Client: What chemical problem does this site on sirohydrochlorin cobaltochelatase, from a Candidatus Manganitrophaceae bacterium, pose?

Consultant: Its helices and loops mix charged side chains with exposed hydrophobic ones, so a binder must cover greasy patches without stranding charges. Every structure and binding outcome here is computed, and none is measured.

Client: The target sequence is: MTADKNALQNKDMTNALKSSNIIIVLAMHGTPPKDFPKTEHKELFEIRAALKHATNPSKALKARHDFLDKKMRLWPRTEKNDPFHFGSMALGHQLEKQSRFKVIVGFNEFCDPDLDKAIREAVGLADKKVLVTTPMMTRGGSHSKGDIPSAIAGVKKDFPKTDIIYAWPFPTSEIAGFLSAQIQVFL

The starting minibinder is: SLSELLKENPELKKKHDKMVSKLDKFEAELKREARELGEGASARARRRLKRKAKKRARKAARKISRELGDDDESDALDYLLSIVDFILS

Modelled complex:
């Protein structure tokens, strides 16, 4: 392959990425890694349970929560300790392949990047538009109705010129169509 | 501190202490069952105990979430499953 041919191919790929100015954020729930230190995991859970019903927690308690939360989010992931993480990344890869837009996977809990970080990274790479989606197909879930919209609203405040769209909910008929097609494969 | 928050909120403290007791009881019972199974137990026997323990974890998570007034049991379940994986790894 000549140098001119390689340069032309690289230019075409660069132009395709430039004209593909939409970034997708795939919002996943996340899971704790199975090998996280047990004492610290217990402490994190106990603090979170108390904080869910508290109105004025001390700065020190919040700082301890944030330290443990960050430690868990940055904990190295392997197929063994967090298979859900790798399933999430695989789904993100397939979504990128099939949509032809760059996909950033973000996690609501337990994993890095969190949703705020993922959406901000997407805004930094997007020209005009960021689409946030989730595999949570059914309506009524607190994470789809609360956590994801809250993260979007927080980023929109700082980047009002970027069009950040929550591509949810799914039409029920489309969900049924998807599941029906899968069932046909197994008949 | 967590102790100070709970002291200022007696109703929350009561529910929180109950939750911690259930977590501790779950862990102690599973440790006991794992010891009774022994290190020489077959992989199949360990997998069977692990499957039963996960089933108990789901039931316990639902009860804890109900007691706390939470609609979402996922945090309790994730922690209880981490106990199962730790003890029966």

Each step modifies the incumbent, the best design so far. What about L68T with S82N?

Consultant: The binder's L68 hydrogen-bonds through its backbone to target H53, and S82 bonds to target H41. Predicted binding is essentially unchanged, so the incumbent stays. T68 only grazes H53, N82 rests against H41, and binder D70 loses its H53 bond, suggesting these bonds are dispensable here.

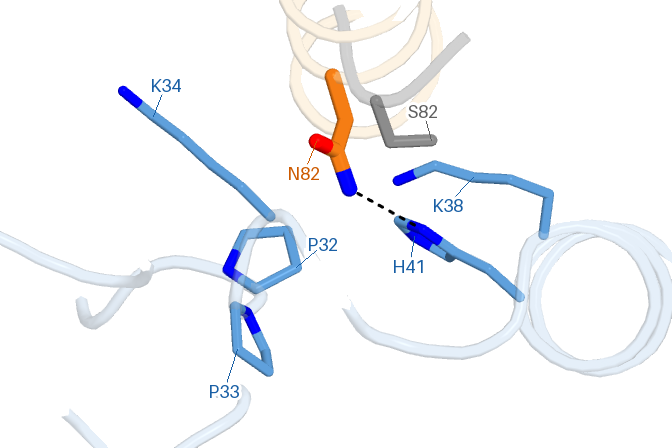
S82N near target K38 and H41, with the old side chain gray, the new one orange and target residues blue. These views use one predicted model apiece and draw its polar contacts as dashes; only those that persist from model to model count as bonds in the text.

Client: And L12T with Y79W?

Consultant: L12 touches the target's H53, while Y79 lies against its H41, K42 and F45. The pair is predicted to impair binding severely and is dropped. No reliable pose emerges; threonine may cover too little, or tryptophan may be too bulky.

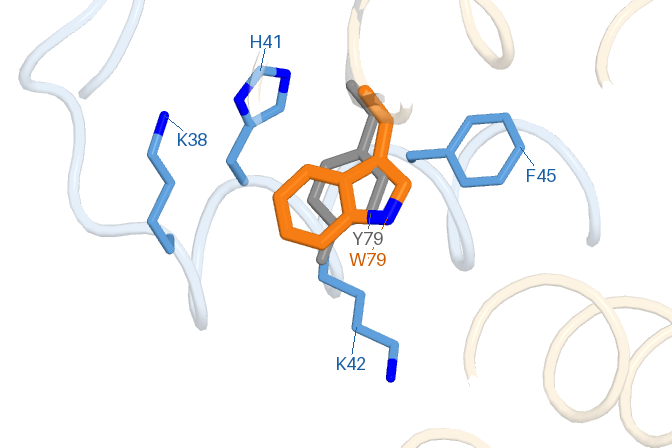
Y79W with target K38, H41, K42 and F45.

Client: What do L5M and L23Y do?

Consultant: L5 contacts target A50, A54 and L61, and L23 contacts target F45. Modelled binding holds level, and the incumbent remains. M5 additionally reaches P57, but Y23 and binder M19 and A76 lose F45, so gain and loss may cancel.

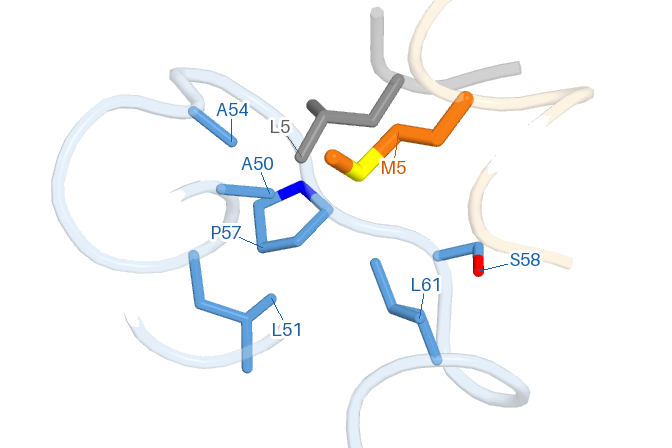
L5M among target A50, A54, P57 and L61.

Client: How about L6V with D24S?

Consultant: L6 brushes the target's A50, and D24 forms a salt bridge with its K42. This step is predicted to impair binding greatly and is discarded. Without a dependable pose, I cannot separate the missing bridge from valine's weaker helix preference.

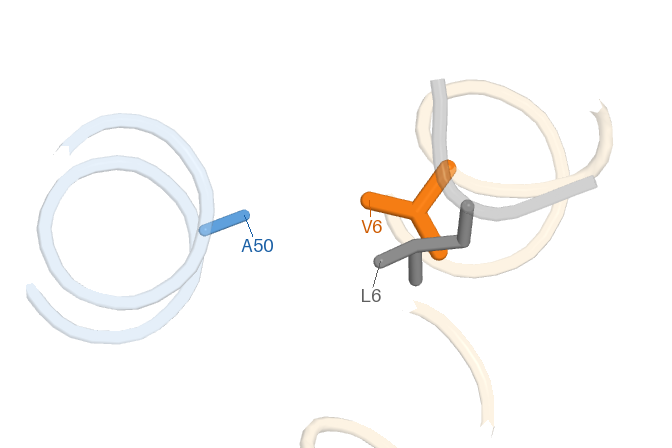
L6V beside target A50, overlaid on the earlier design's pose.

Client: And L23I alone?

Consultant: L23, in helix 2, leans on target F45. The substitution is predicted to improve binding, giving a new incumbent. I23 still meets F45, while several helix 4 contacts disappear. Its branched shape may fit the ring better, but the contacts do not explain the gain.

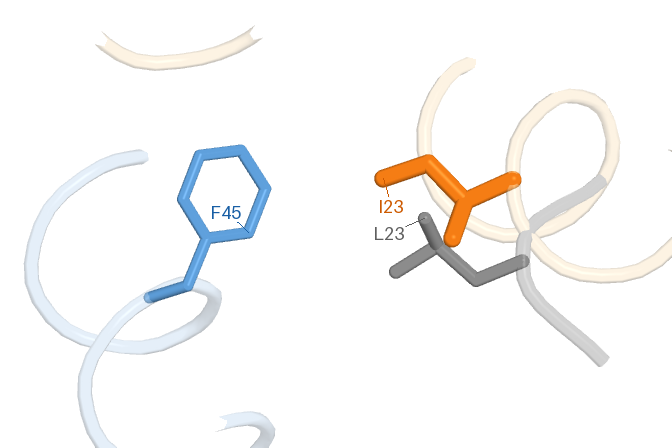
L23I beside target F45.

Client: What about L2R with D72E?

Consultant: L2 touches target E46, and the loop residue D72 hydrogen-bonds to target S142. Together they are predicted to impair binding sharply, so neither is kept. No trustworthy pose results. Arginine may spoil hydrophobic packing, or the longer acid may misplace its charge.

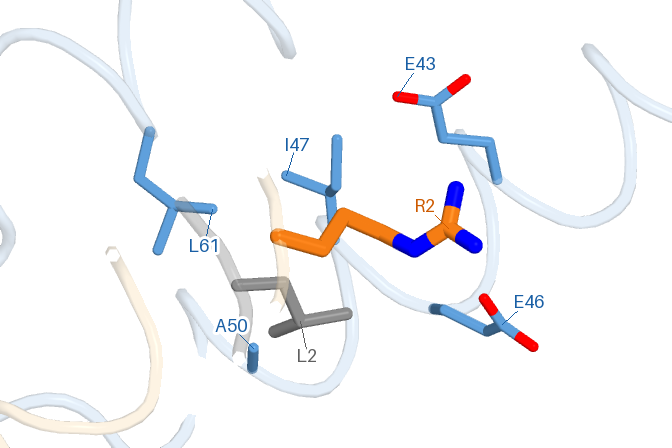
L2R near target E43, E46, I47 and L61.

Client: And D70W with Y79V?

Consultant: D70 pairs with the target's K52 and bonds to its H53; Y79 spans its H41, K42 and F45. The predictions show binding badly impaired, and the incumbent stands. The pose is uncertain, but removing either a salt bridge or a broad ring could be responsible.

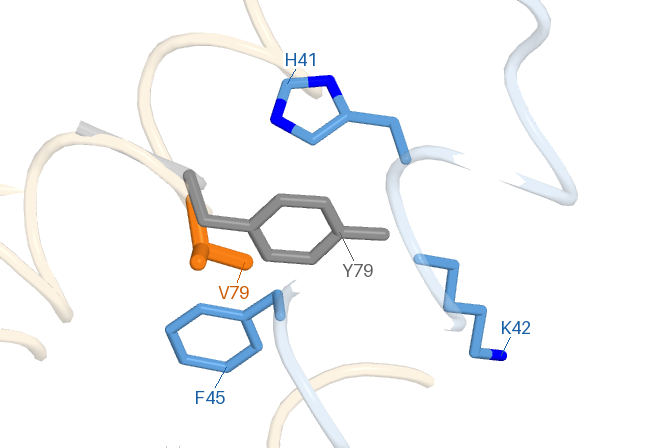
Y79V with target H41, K42 and F45, overlaid on the earlier design's pose.

Client: How do L68F and D75S fare?

Consultant: L68 has its backbone bond to target H53, while D75 bridges to target K52 but sits near the like-charged E109. Predicted binding hardly moves, so nothing carries forward. F68 takes over packing on H53 from binder L12, and S75 skims F45. Relieved repulsion may offset the lost bridge.

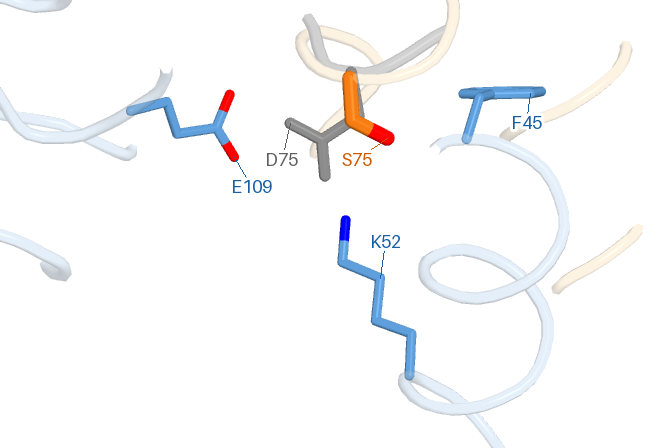
D75S near target F45, K52 and E109.

Client: And L68P with S74T?

Consultant: L68 again bonds to target H53, and S74 grazes target H29. These are predicted to impair binding and are set aside. T74 settles against H29, but P68 loses steady contact, and the binder's H16 and D70 lose their links to target E46 and K52. Proline probably distorts helix 3.

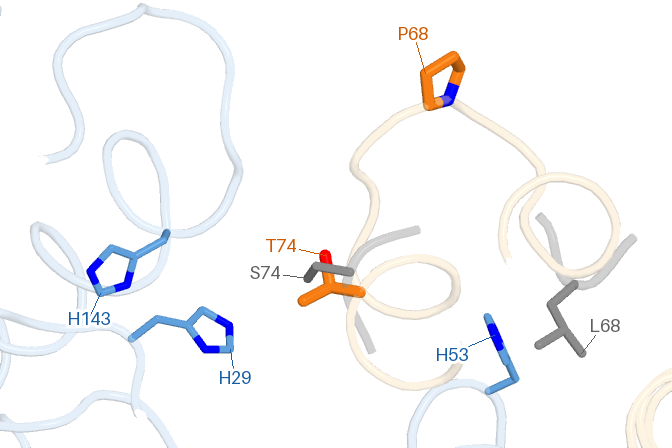
S74T and L68P with target H29, H53 and H143.

Client: What about A60L with L68M?

Consultant: Both lie in helix 3, where A60 has no lasting target contact and L68 bonds to target H53. The combination is predicted to improve binding and becomes the incumbent. L60 stays off the interface, M68 keeps the bond, and binder L12 and A76 gain target A50 and F45, respectively. Either substitution might seat the helices better.

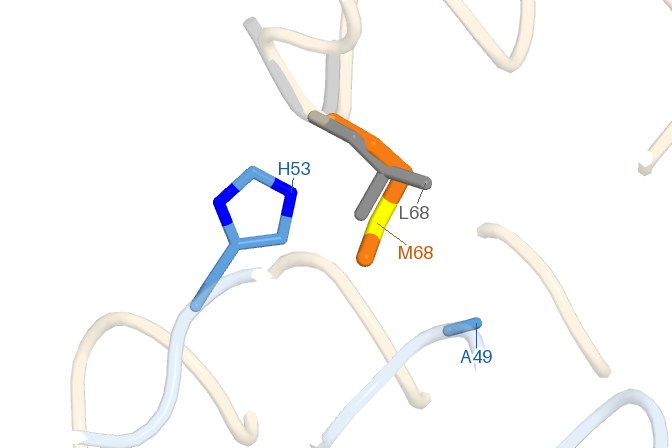
L68M beside target A49 and H53.

Client: And L2Q with I23L?

Consultant: L2 now covers target E46 and I47, and I23 touches target F45. This is predicted to impair binding heavily, so it is rejected. Q2 bonds to target E43 and retains I47, while L23 still meets F45. Undoing the earlier isoleucine gain likely contributes, and a polar residue at 2 may add to the cost.

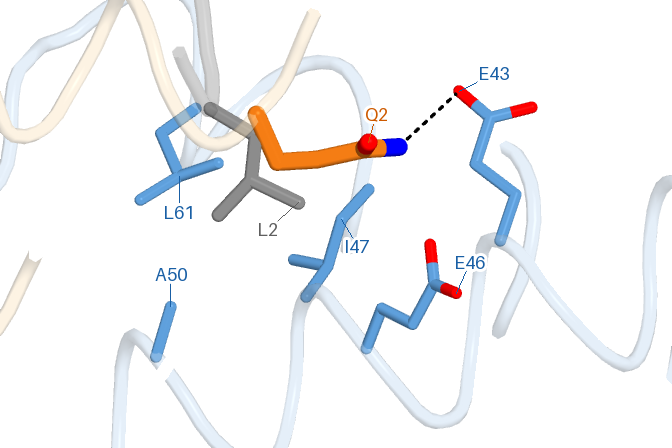
L2Q near target E43, E46 and I47.

Client: What follows from G69T and F86D?

Consultant: G69 lightly touches target H53, and F86 rests on target K38. Computed binding is about the same, leaving the incumbent in place. T69 remains peripheral, and D86 adds a salt bridge to K38, perhaps worth little when so exposed to water.

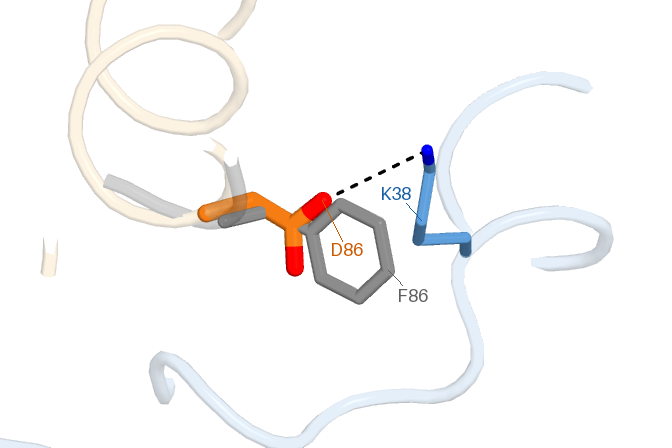
F86D beside target K38.

Client: And L2V with L5I?

Consultant: In helix 1, L2 contacts target E46 and I47, and L5 contacts target A54 and L61. They are predicted to impair binding and go no further. V2 keeps its partners, but I5 loses A54. Side chains that branch near the backbone may fit this helix less well.

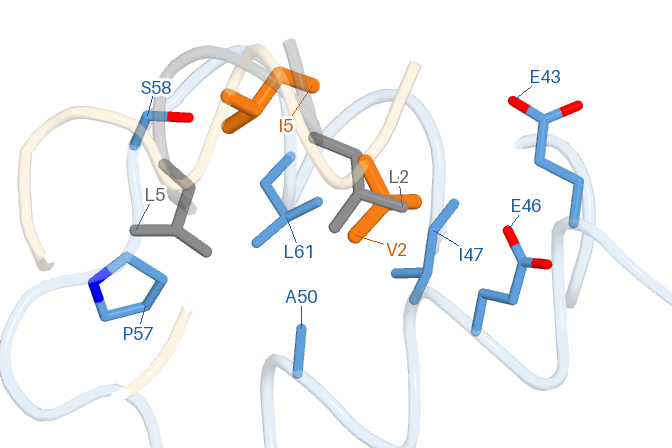
L2V and L5I with target E46, I47, A50 and L61.

Client: How about Y79E with F86W?

Consultant: Y79 lies across target H41, K42 and F45, and F86 meets target K38. Here the substitutions are predicted to impair binding, so the incumbent holds. W86 still meets K38, but E79 retains only F45, which points toward the lost tyrosine ring.

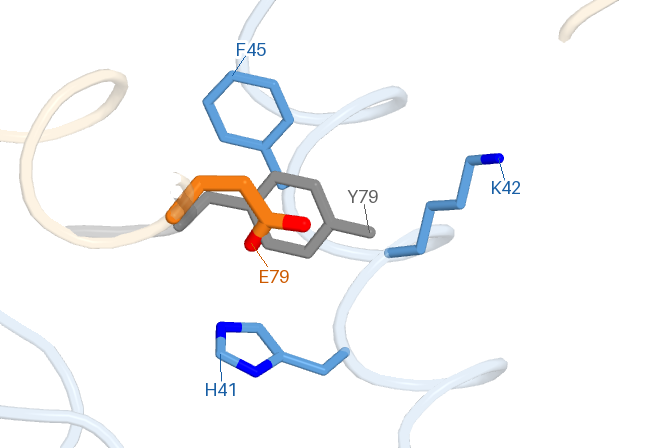
Y79E with target H41, K42 and F45.

Client: And D78F with F86L?

Consultant: D78 touches target F110 with its charge near target E109, and F86 lies on target K38. This pair is predicted to improve binding and is adopted. F78 covers the target's T31, P32 and F110, L86 keeps K38, and binder S74 bonds to target H29, although D24 loses its K42 bridge. Replacing a repelled acid with a ring on a hydrophobic patch is the likely benefit, though it is not isolated.

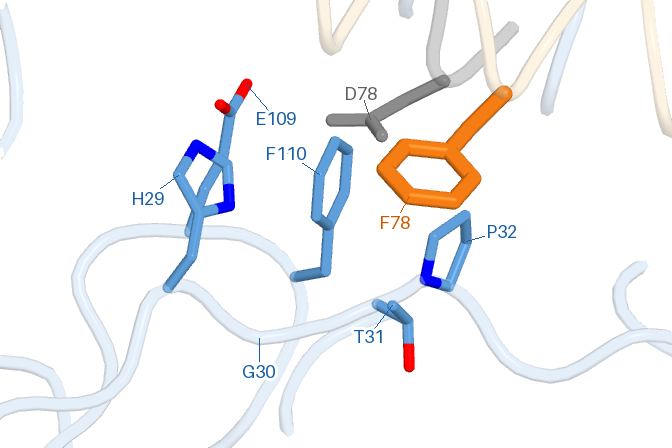
D78F among target T31, P32, E109 and F110.

Client: What about Y79N with S82P?

Consultant: Y79 covers target H41, K42 and F45, and S82 now touches target K38. The step is predicted to impair binding drastically and is abandoned. N79 keeps only F45, P82 stays on K38, and binder D75 loses a bridge to target R48. Reduced coverage and a proline within helix 4 could both hurt.

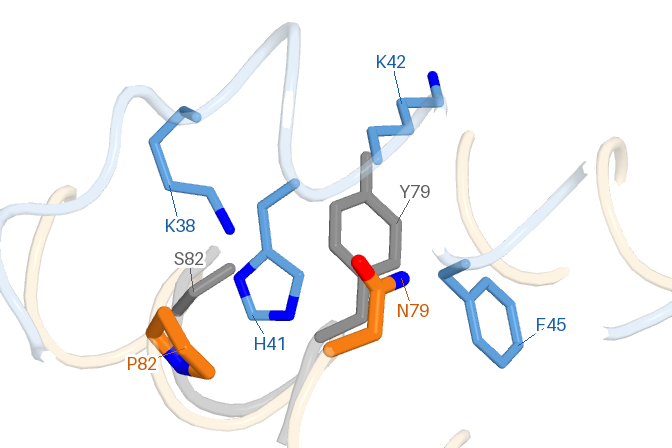
Y79N and S82P with target K38, H41, K42 and F45.

Client: And V20I with F78Y?

Consultant: V20 touches target E46, and F78 sits on target T31, P32 and F110. Predicted binding shows no real change, so the incumbent stays. Both replacements keep those partners, suggesting that the extra carbon and hydroxyl are simply tolerated.

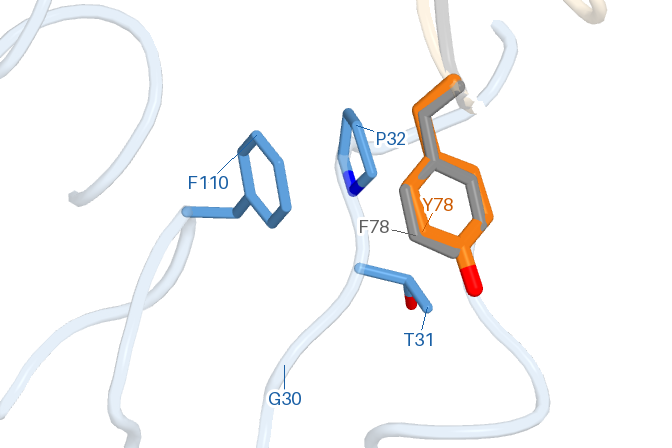
F78Y with target T31, P32 and F110.

Client: Which design is best overall?

Consultant: The one carrying L23I, A60L, L68M, D78F and F86L. It has a confidently modelled interface and is predicted to bind far better than the start.

Its sequence is: SLSELLKENPELKKKHDKMVSKIDKFEAELKREARELGEGASARARRRLKRKAKKRARKLARKISREMGDDDESDALFYLLSIVDLILS

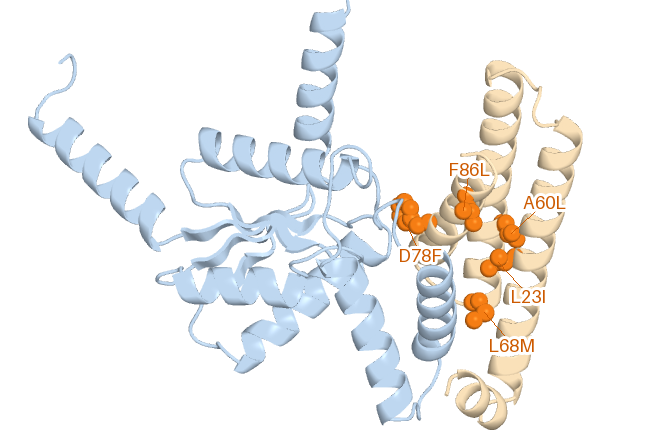
The final complex, with the target pale blue, the binder pale orange and side chains that differ from the start as orange spheres.

Client: So what does this target want from a binder?

Consultant: The predictions favor hydrophobic cover around the target's F45, with isoleucine at binder position 23 and tyrosine at 79, supported by M19 and A76. They favor an aromatic ring at 78 against target P32 and F110, and leucines at 2, 5 and 12 along the target surface from I47 to L61. Binder H16 bonds to the backbone of target E46, while M68 and D70 bond to target H53 and D75 pairs with target R48 and K52. Position 86 appears permissive.

They disfavor prolines at helical positions 68 and 82, charged or polar residues at 2, and replacing Y79. Those warnings all rest on paired substitutions, so the individual blame remains an inference.